# Reading mutations at a minibinder's interface with a TetR-like protein

The surface covered by this binder was mostly helical, with tryptophans, leucines and valines lying among charged side chains and serines. It belongs to a TetR-like C-terminal domain-containing protein from an unclassified Mesorhizobium, and the sequence used may be just one domain.

Target sequence: AGKPAIYRWWPSKAALLLEVYQRQKRVEVPDTGRLEEDLVGFLKNLFTHWRETSSGSVFRSLIAEAQSDETAAAALADYSLGRRSHTGQIIERAKARGEIPAGVDSAVVADLIASFAWRHLLTNRLDEDEAAIGKAVNYVMRGIAAPAP

Starting binder: SEAEERLYRRKAEGLLRAAQRLADLGLSPEVFSLAVDRVIEHFAPEDEEDRELTEEEAERLVARVIREARRELAARRQ

Here is the predicted structure of the unmutated complex.
């Protein structure tokens, strides 16, 4: 069977799934002025959101579509770049306030945070405790902190 | 045309609403994915009698696509 005529607005199932995902309640990013604290809070909020709403199932379905559908893969890639940029801005603000060195690659840090989250989503480990999340963020922070004198 | 654009917009809104209802039901990823396929199929025909779904029509559609998705999964696992 051919594609439905209404694909003008959603050219793929993945585009529809992304819209469903994005219309759900946004995950709060804490703004304490301390990057480490904000990243821990963000991951906790994201895991809670994915676990306690349909958003986890929707995003898993989108990722599954992307493994076998080029249009879905492109849609996921575009979405991921936008999230990388958004998370990167959080890290850029930490650089601007002098919390971490100006030379830190914000996009790479954003990728590390996203990778930790996606792995947990895909392996159904959204009940990860705060201490483990804290360790993961701490390892990232130690890697990007200014050298000790 | 303008009339075709208005029809597509109404169909797109109906499709999105049905998909959002499915997302809110806590279905397994497999059931959800197949149910979304059936919603897309429901809105595929170029039917000038298509109207914005009433709440009752939306609930019946959602219930039907879930049943169809579960039936398909059961058949695949045999």
């Amino acid at each position: 069977a051919g594609k439905p005529a209404i694909y003008r607005w959603w050219p793929s199932k993945a585009a529809l799934l992304l819209e469903v995902y994005q219309r759900q309640k946004r995950v709060e990013v804490p703004d304490t002025g301390r990057l480490e604290e904000d990243l821990v809070g963000f991951l906790k909020n994201l895991f809670t959101h994915w676990r306690e709403t349909s958003s986890g199932s929707v995003f898993r379905s989108l990722i599954a579509e992307a493994q076998s559908d080029e249009t879905a893969a492109a849609a996921l890639a575009d979405y991921s770049l936008g999230r990388r940029s958004h998370t990167g801005q959080i890290i850029e603000r930490a650089k601007a306030r002098g919390e971490i060195p100006a030379g830190v690659d914000s996009a790479v840090v954003a990728d590390l945070i996203a990778s930790f989250a996606w792995r947990h989503l895909l392996t159904n480990r959204l009940d990860e405790d705060e201490a483990a999340i804290g360790k993961a963020v701490n390892y990232v922070m130690r890697g990007i902190a200014a050298p000790a004198p | 045309s303008e009339a075709e654009e208005r029809l597509y917009r109404r169909k797109a809104e109906g499709l999105l609403r049905a998909a959002q209802r499915l997302a809110d039901l806590g279905l397994s990823p497999e059931v959800f994915s197949l149910a979304v396929d059936r919603v897309i199929e429901h809105f595929a025909p170029e039917d000038e009698e298509d109207r914005e779904l009433t709440e009752e029509e939306a609930e019946r559609l959602v219930a039907r696509v879930i049943r169809e998705a579960r039936r398909e999964l059961a058949a695949r696992r045999q």

The 78-residue minibinder met this surface mainly through its first two helices. Every structure and effect described here was computed, and none was measured. Each candidate was made from, and compared with, the best design up to that point, called the reference.

## 1. L7I

Binder L7, in helix 1, had no consistent contact with the target. When L7I was modeled, the complex was essentially unaffected, and the mutation was not kept. Isoleucine also stayed clear of the target, which probably explains the tolerance, although binder Q20 and A23 lost contacts with target V20 and S54.

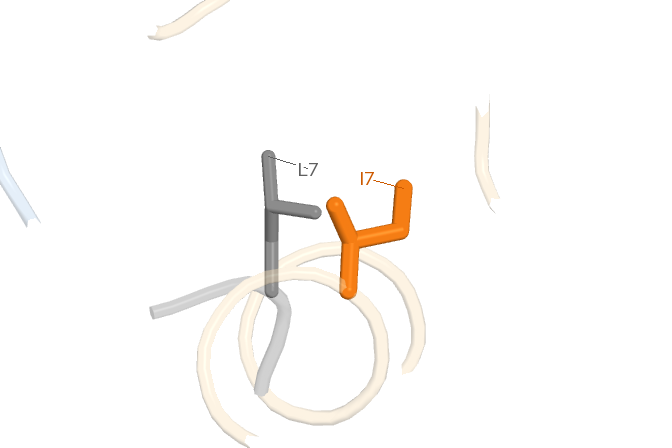
L7I, with no target residue near enough to draw; close-ups show old side chains in gray, new ones in orange and target residues in blue. Throughout, dashed lines are the polar contacts of just the one model drawn; the text goes by what most predictions agree on, which may be fewer bonds.

## 2. L16F

Binder L16, in helix 1, lay against target W10, E19 and R23. Put simply, L16F was predicted to make the binder stick less tightly, so leucine stayed. Phenylalanine kept those neighbors and added target V20, but a rigid ring may have fitted the space less comfortably.

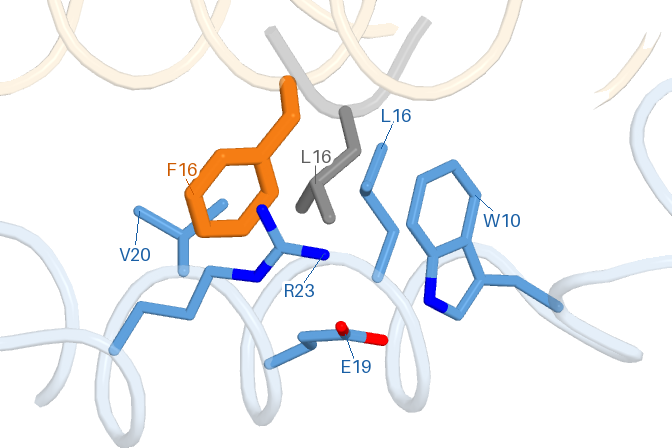
L16F with target W10, L16, E19, V20 and R23.

## 3. Q20R

Binder Q20, a turn further along, rested on target V20. In the Q20R variant, the predicted hold on the target was weaker, and the reference stood. Arginine still reached V20 but brought its positive charge close to target R23, suggesting repulsion.

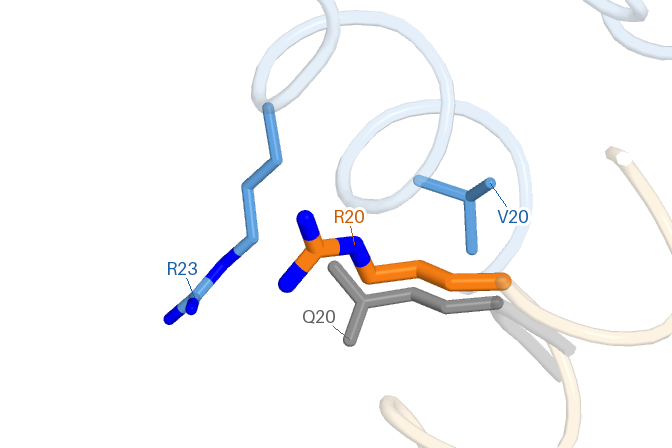
Q20R with target V20 and R23.

## 4. P29A and F32W

In binder helix 2, P29 grazed target S57, R60 and S61, while F32 nestled against target L17, V58 and S61. When P29A and F32W were modeled together, the complex was greatly destabilized, and both were dropped. The binder could not be placed reliably. Tryptophan may have been too large, though the loss of proline could also have mattered.

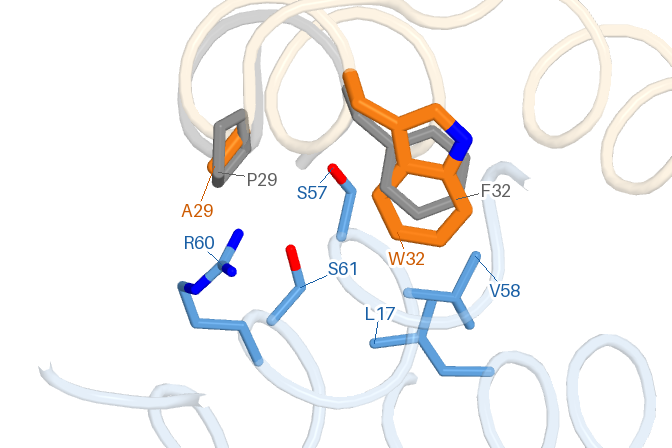
F32W and P29A with target L17, S57, V58, R60 and S61.

## 5. K11R

Binder K11, in helix 1, had no lasting partner on the target. K11R was predicted to leave the binder sticking about as before, and it was not adopted. Arginine preserved the charge and only brushed target I6, apparently too little to matter.

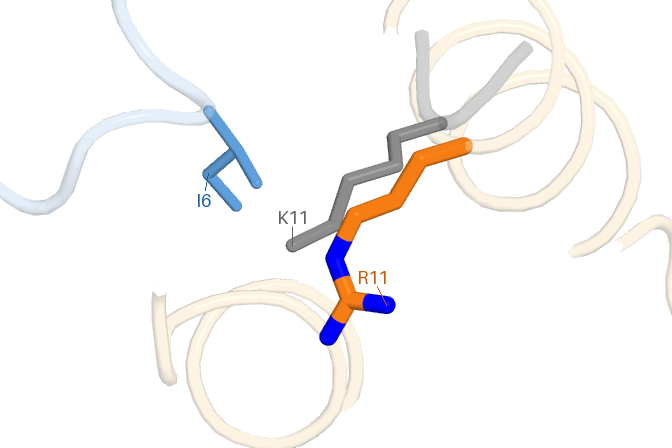
K11R with target I6.

## 6. A23L

Binder A23, late in helix 1, made a backbone hydrogen bond to target S54. In the A23L variant, the predicted hold was stronger, and this candidate became the reference.

Leucine reached target V20, Q24, S54, S55 and V58, while its backbone bonded to that of S54. It probably filled space that alanine's methyl group had left empty, burying more hydrophobic surface. Nearby, binder A19, L27 and P29 gained contacts with target V20, S54 and S57, respectively, while binder I40 left target K13.

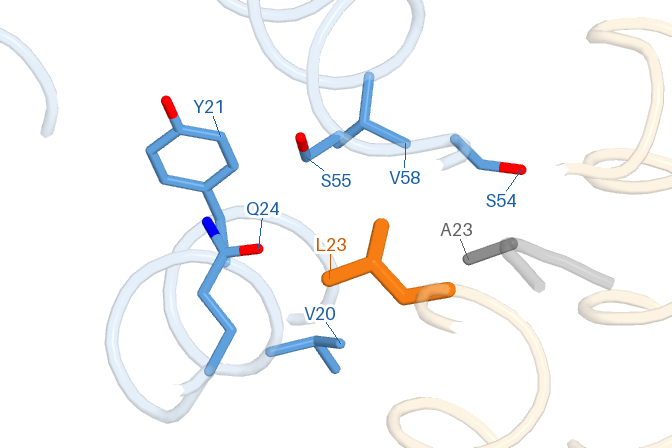
A23L with target V20, Y21, Q24, S54, S55 and V58.

## 7. L16N, Q20T and P29N

Binder L16 lay against target W10, E19 and R23. Binder Q20 now touched target Q24 and hydrogen-bonded to its backbone, and binder P29 rested on target S57. When L16N, Q20T and P29N were modeled, the complex was sharply destabilized, and none was kept.

Binder T20 and N29 formed hydrogen bonds to target Q24 and S61, but binder N16 lost target W10 and only skimmed its other neighbors. Binder L23 also slipped off target V20. Lost hydrophobic packing plausibly outweighed the polar contacts, though no single mutation could be blamed.

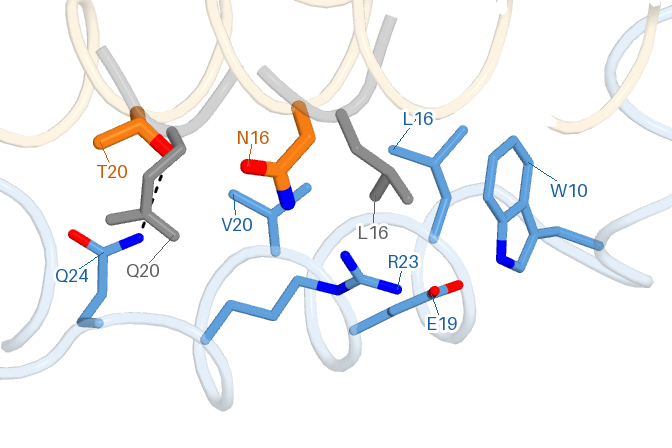
L16N and Q20T with target W10, L16, E19, V20, R23 and Q24.

## 8. L16V, L22Q and F32M

Binder L16 bordered target W10, E19 and R23, binder L22 grazed target S54, and binder F32 sat against target L17, S54 and V58. Put simply, L16V, L22Q and F32M were predicted to make the binder stick far less tightly, and all were discarded. No dependable binding arrangement emerged. A shorter valine and a flexible methionine may have loosened separate hydrophobic patches at once.

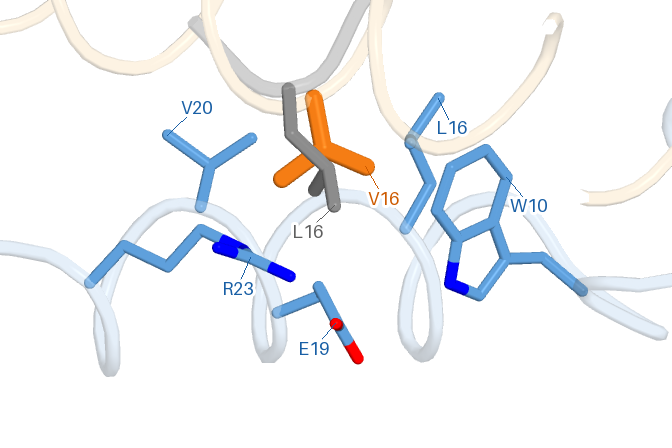
L16V with target W10, L16, E19, V20 and R23.

## 9. Q20R and I40L

Binder Q20 was bonded to the backbone of target Q24, and binder I40, in helix 2, touched target I6 and L16. In the variant with Q20R and I40L, the predicted hold was much weaker, so the reference stood.

Arginine lost the hydrogen bond and only skirted target V20, R23 and Q24. Leucine kept target L16 but lost I6. Q20R alone had been unfavorable in the starting design, so the cost of I40L itself remained uncertain.

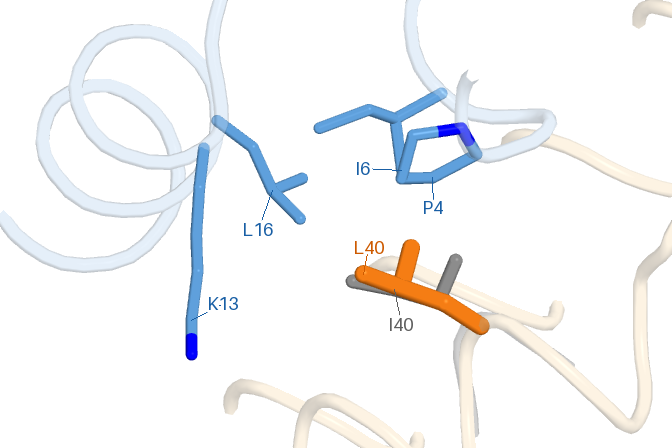
I40L with target P4, I6, K13 and L16.

## 10. L7I, Y8M and A19S

In binder helix 1, L7 stood clear of the target, Y8 leaned on target R8 and W9 with a backbone hydrogen bond to W9, and A19 touched target V20. When L7I, Y8M and A19S were modeled, the complex was stabilized, and all three entered the reference.

Each position kept the same contacts, which left the gain unexplained. The earlier neutral result for L7I hinted that Y8M or A19S mattered more, but neither was tried alone.

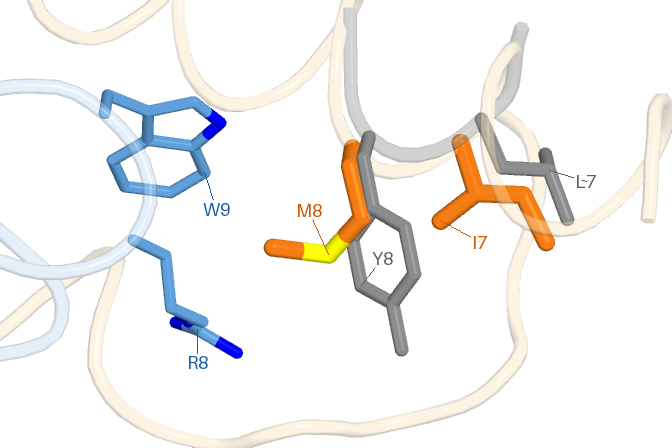
Y8M and L7I with target R8 and W9.

## 11. L27R

Binder L27, in the loop after helix 1, made a backbone hydrogen bond to target S54. L27R was predicted to make the binder stick less tightly and was set aside. The bond survived, so the contacts offered no explanation. Leucine may have helped to support the loop's shape.

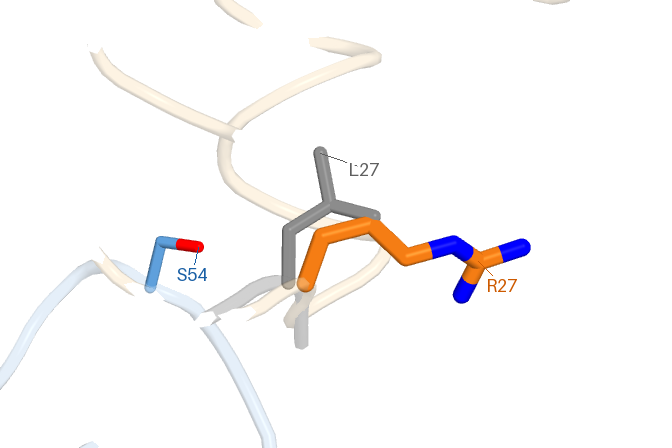
L27R with target S54.

## 12. M8R and G26A

Binder M8 lay along target R8 and W9, with a backbone hydrogen bond to W9, while binder G26, in the loop, lightly touched target E52, T53 and S54. In the variant with M8R and G26A, the predicted hold was stronger, making this the new reference.

Binder R8 kept the bond to W9 and traded packing for a hydrogen bond to the backbone of target R8. Binder A26 made the same light contacts as glycine, but neighboring L25 gained backbone hydrogen bonds with target S54, while binder P29 left target S57. Alanine, being less flexible, may have steadied the loop. Either mutation, or both, could have produced the gain.

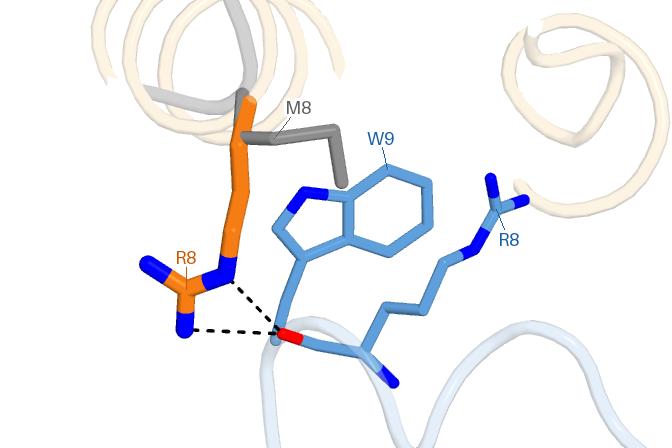
M8R with target R8 and W9.

## 13. L25E, D37E and I40T

Binder L25 held target S54 through its backbone. In binder helix 2, D37 formed a salt bridge with target K13, and I40 touched target I6 and L16. When L25E, D37E and I40T were modeled, the complex was greatly destabilized, and none was retained.

Binder E25 preserved the backbone bonds, but the longer E37 lost the salt bridge despite keeping its charge. Binder T40 exchanged target L16 for A5, and binder R8 and S33 lost hydrogen bonds. Together, these changes suggested that helix 2 sat less well.

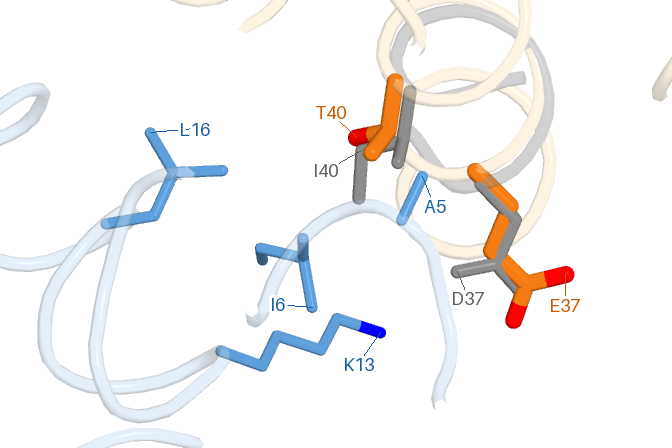
I40T and D37E with target A5, I6, K13 and L16.

## 14. L15R

Binder L15, in helix 1, was tucked against target W9, W10 and L16. Put simply, L15R was predicted to make the binder stick far less tightly, so leucine remained. The model found no convincing placement for the binder. Burying a charge among these hydrophobic side chains was probably too costly.

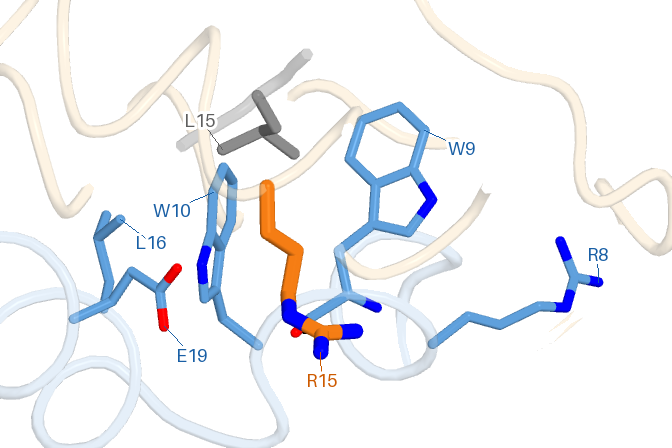
L15R with target R8, W9, W10, L16 and E19.

## 15. E13Q, F32E and P45K

Binder E13 formed a salt bridge with target R23, binder F32 sat against target L17, S54 and V58, and binder P45, in a loop, grazed target R8. In the variant with E13Q, F32E and P45K, the predicted hold was much weaker, and the reference stood.

The bound arrangement was too uncertain to interpret. Plausible causes included removing the salt bridge's negative charge, pushing an acid into a hydrophobic patch and putting lysine near target R8.

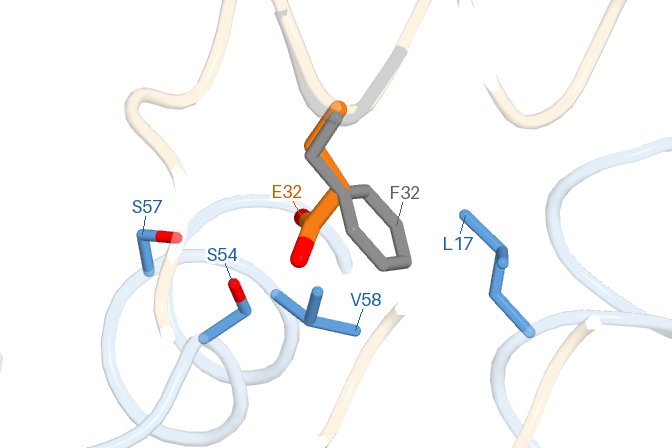
F32E, overlaid on the earlier design's pose, with target L17, S54, S57 and V58.

## 16. L15M

Binder L15 lay against target W9, W10 and L16. When L15M was modeled, the complex was largely unaffected, and the mutation was not taken up. Methionine kept both tryptophans and lost target L16, while binder A12 gained target W10. Unlike arginine, it preserved the hydrophobic character this spot seemed to need.

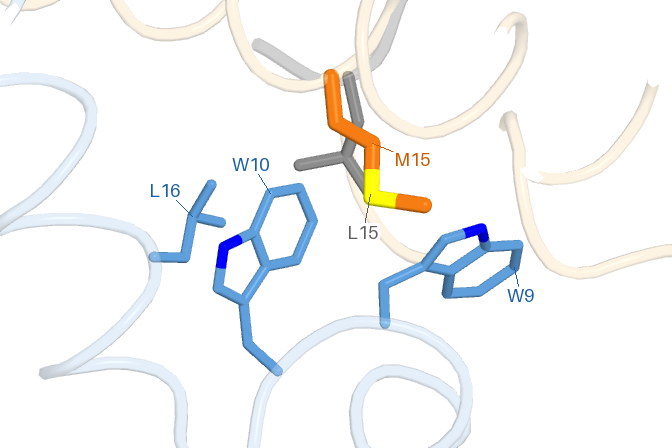
L15M with target W9, W10 and L16.

## 17. L16W

Binder L16 was flanked by target W10, E19 and R23. L16W was predicted to make the binder stick much less tightly, and it was discarded.

Tryptophan kept W10 and R23 but traded target E19 for V20. Binder L15 lost target W9, and binder R8 and A44 lost their hydrogen bonds to target R8, leaving the two arginines' like charges close together. As with phenylalanine, the ring was probably too bulky, here enough to disturb distant contacts.

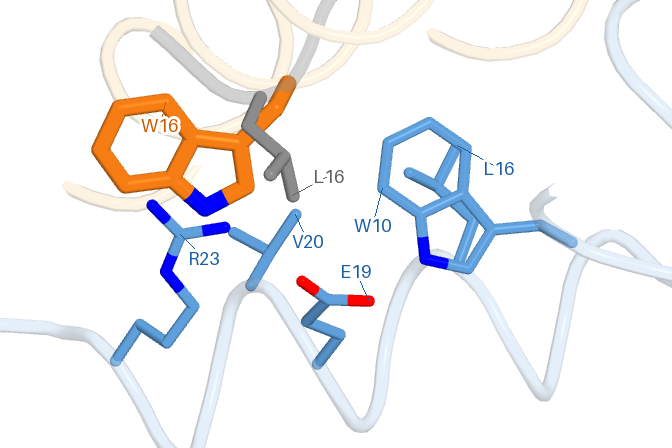
L16W with target W10, L16, E19, V20 and R23.

## 18. L22G, L27V and F32L

Binder L22 brushed target S54, binder L27 bonded to S54 through its backbone, and binder F32 met target L17, S54 and V58. In the variant with L22G, L27V and F32L, the predicted hold was far weaker, and all three were dropped.

No trustworthy complex was obtained. Glycine may have loosened helix 1, and the smaller side chains at binder positions 27 and 32 may have left gaps.

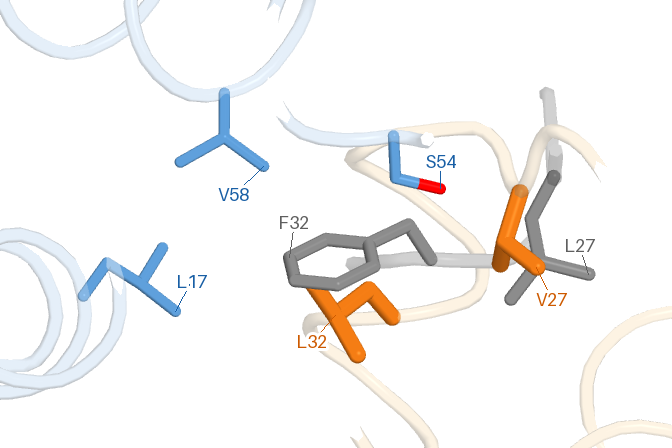
F32L and L27V, overlaid on the earlier design's pose, with target L17, S54 and V58.

## 19. A12I, L15M and F43Y

Binder A12, L15 and F43 all touched target W9, with L15 also reaching target W10 and L16. When A12I, L15M and F43Y were modeled, the complex was destabilized, and the reference stood.

Binder I12 reached both tryptophans, but M15 kept only W10, Y43 lost consistent contact, and binder R8 lost its hydrogen bonds. Since L15M alone had been neutral, A12I, F43Y or the combination probably crowded the space around target W9.

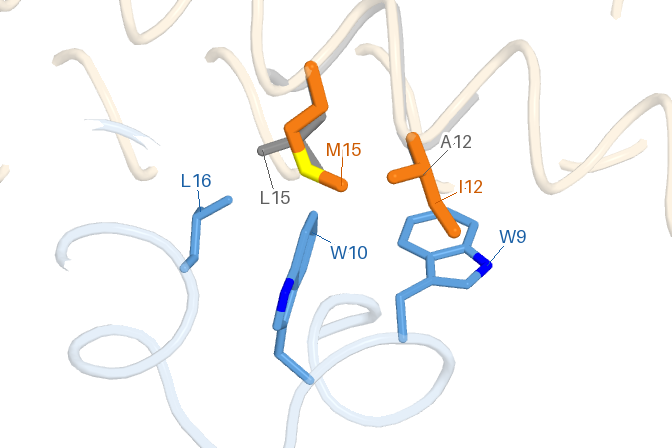
L15M and A12I with target W9, W10 and L16.

## The resulting design

Candidate 12 was the best overall, carrying L7I, Y8R (by way of methionine), A19S, A23L and G26A. It was predicted to bind far better than the starting design, and its interface was modeled with confidence.

Final binder: SEAEERIRRRKAEGLLRASQRLLDLALSPEVFSLAVDRVIEHFAPEDEEDRELTEEEAERLVARVIREARRELAARRQ

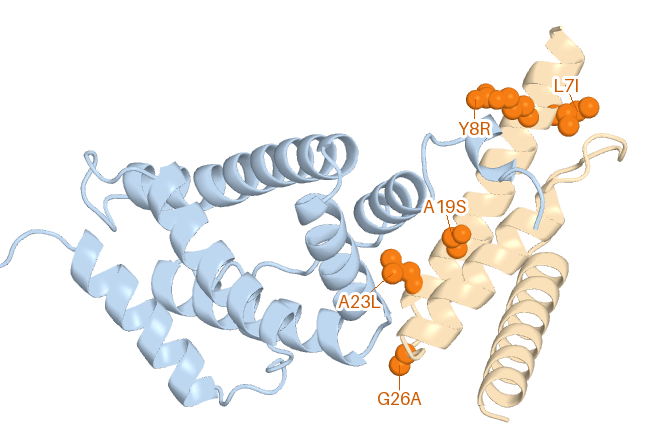
The whole final complex, with the target in pale blue, the binder in pale orange and side chains that differ from the start as orange spheres.

## What the predictions favored for this target

The predictions favored hydrophobic side chains of the right size. Leucine at binder position 23, against target V20 and V58, was the only gain traced to a single mutation. Position 15 accepted leucine or methionine beside target W9 and W10, while position 16 did best with leucine. Binder F32 covered target L17 and V58, and binder I40 covered target I6 and L16. Every candidate replacing either fared much worse, though always with other mutations present.

Polar contacts surrounded this core. Binder E13, D37 and E46 paired with target R23, K13 and R8, respectively. Binder R8 hydrogen-bonded near the target's tryptophans, and the backbone at binder positions 23, 25 and 27 held target S54.

The predictions argued against arginine at binder positions 15, 20 and 27 and against aromatic rings at 16. They also suggested caution with added bulk around target W9 and with lengthening binder D37. Overall, they favored filling open space beside the interface while preserving the packing and salt bridges already in place.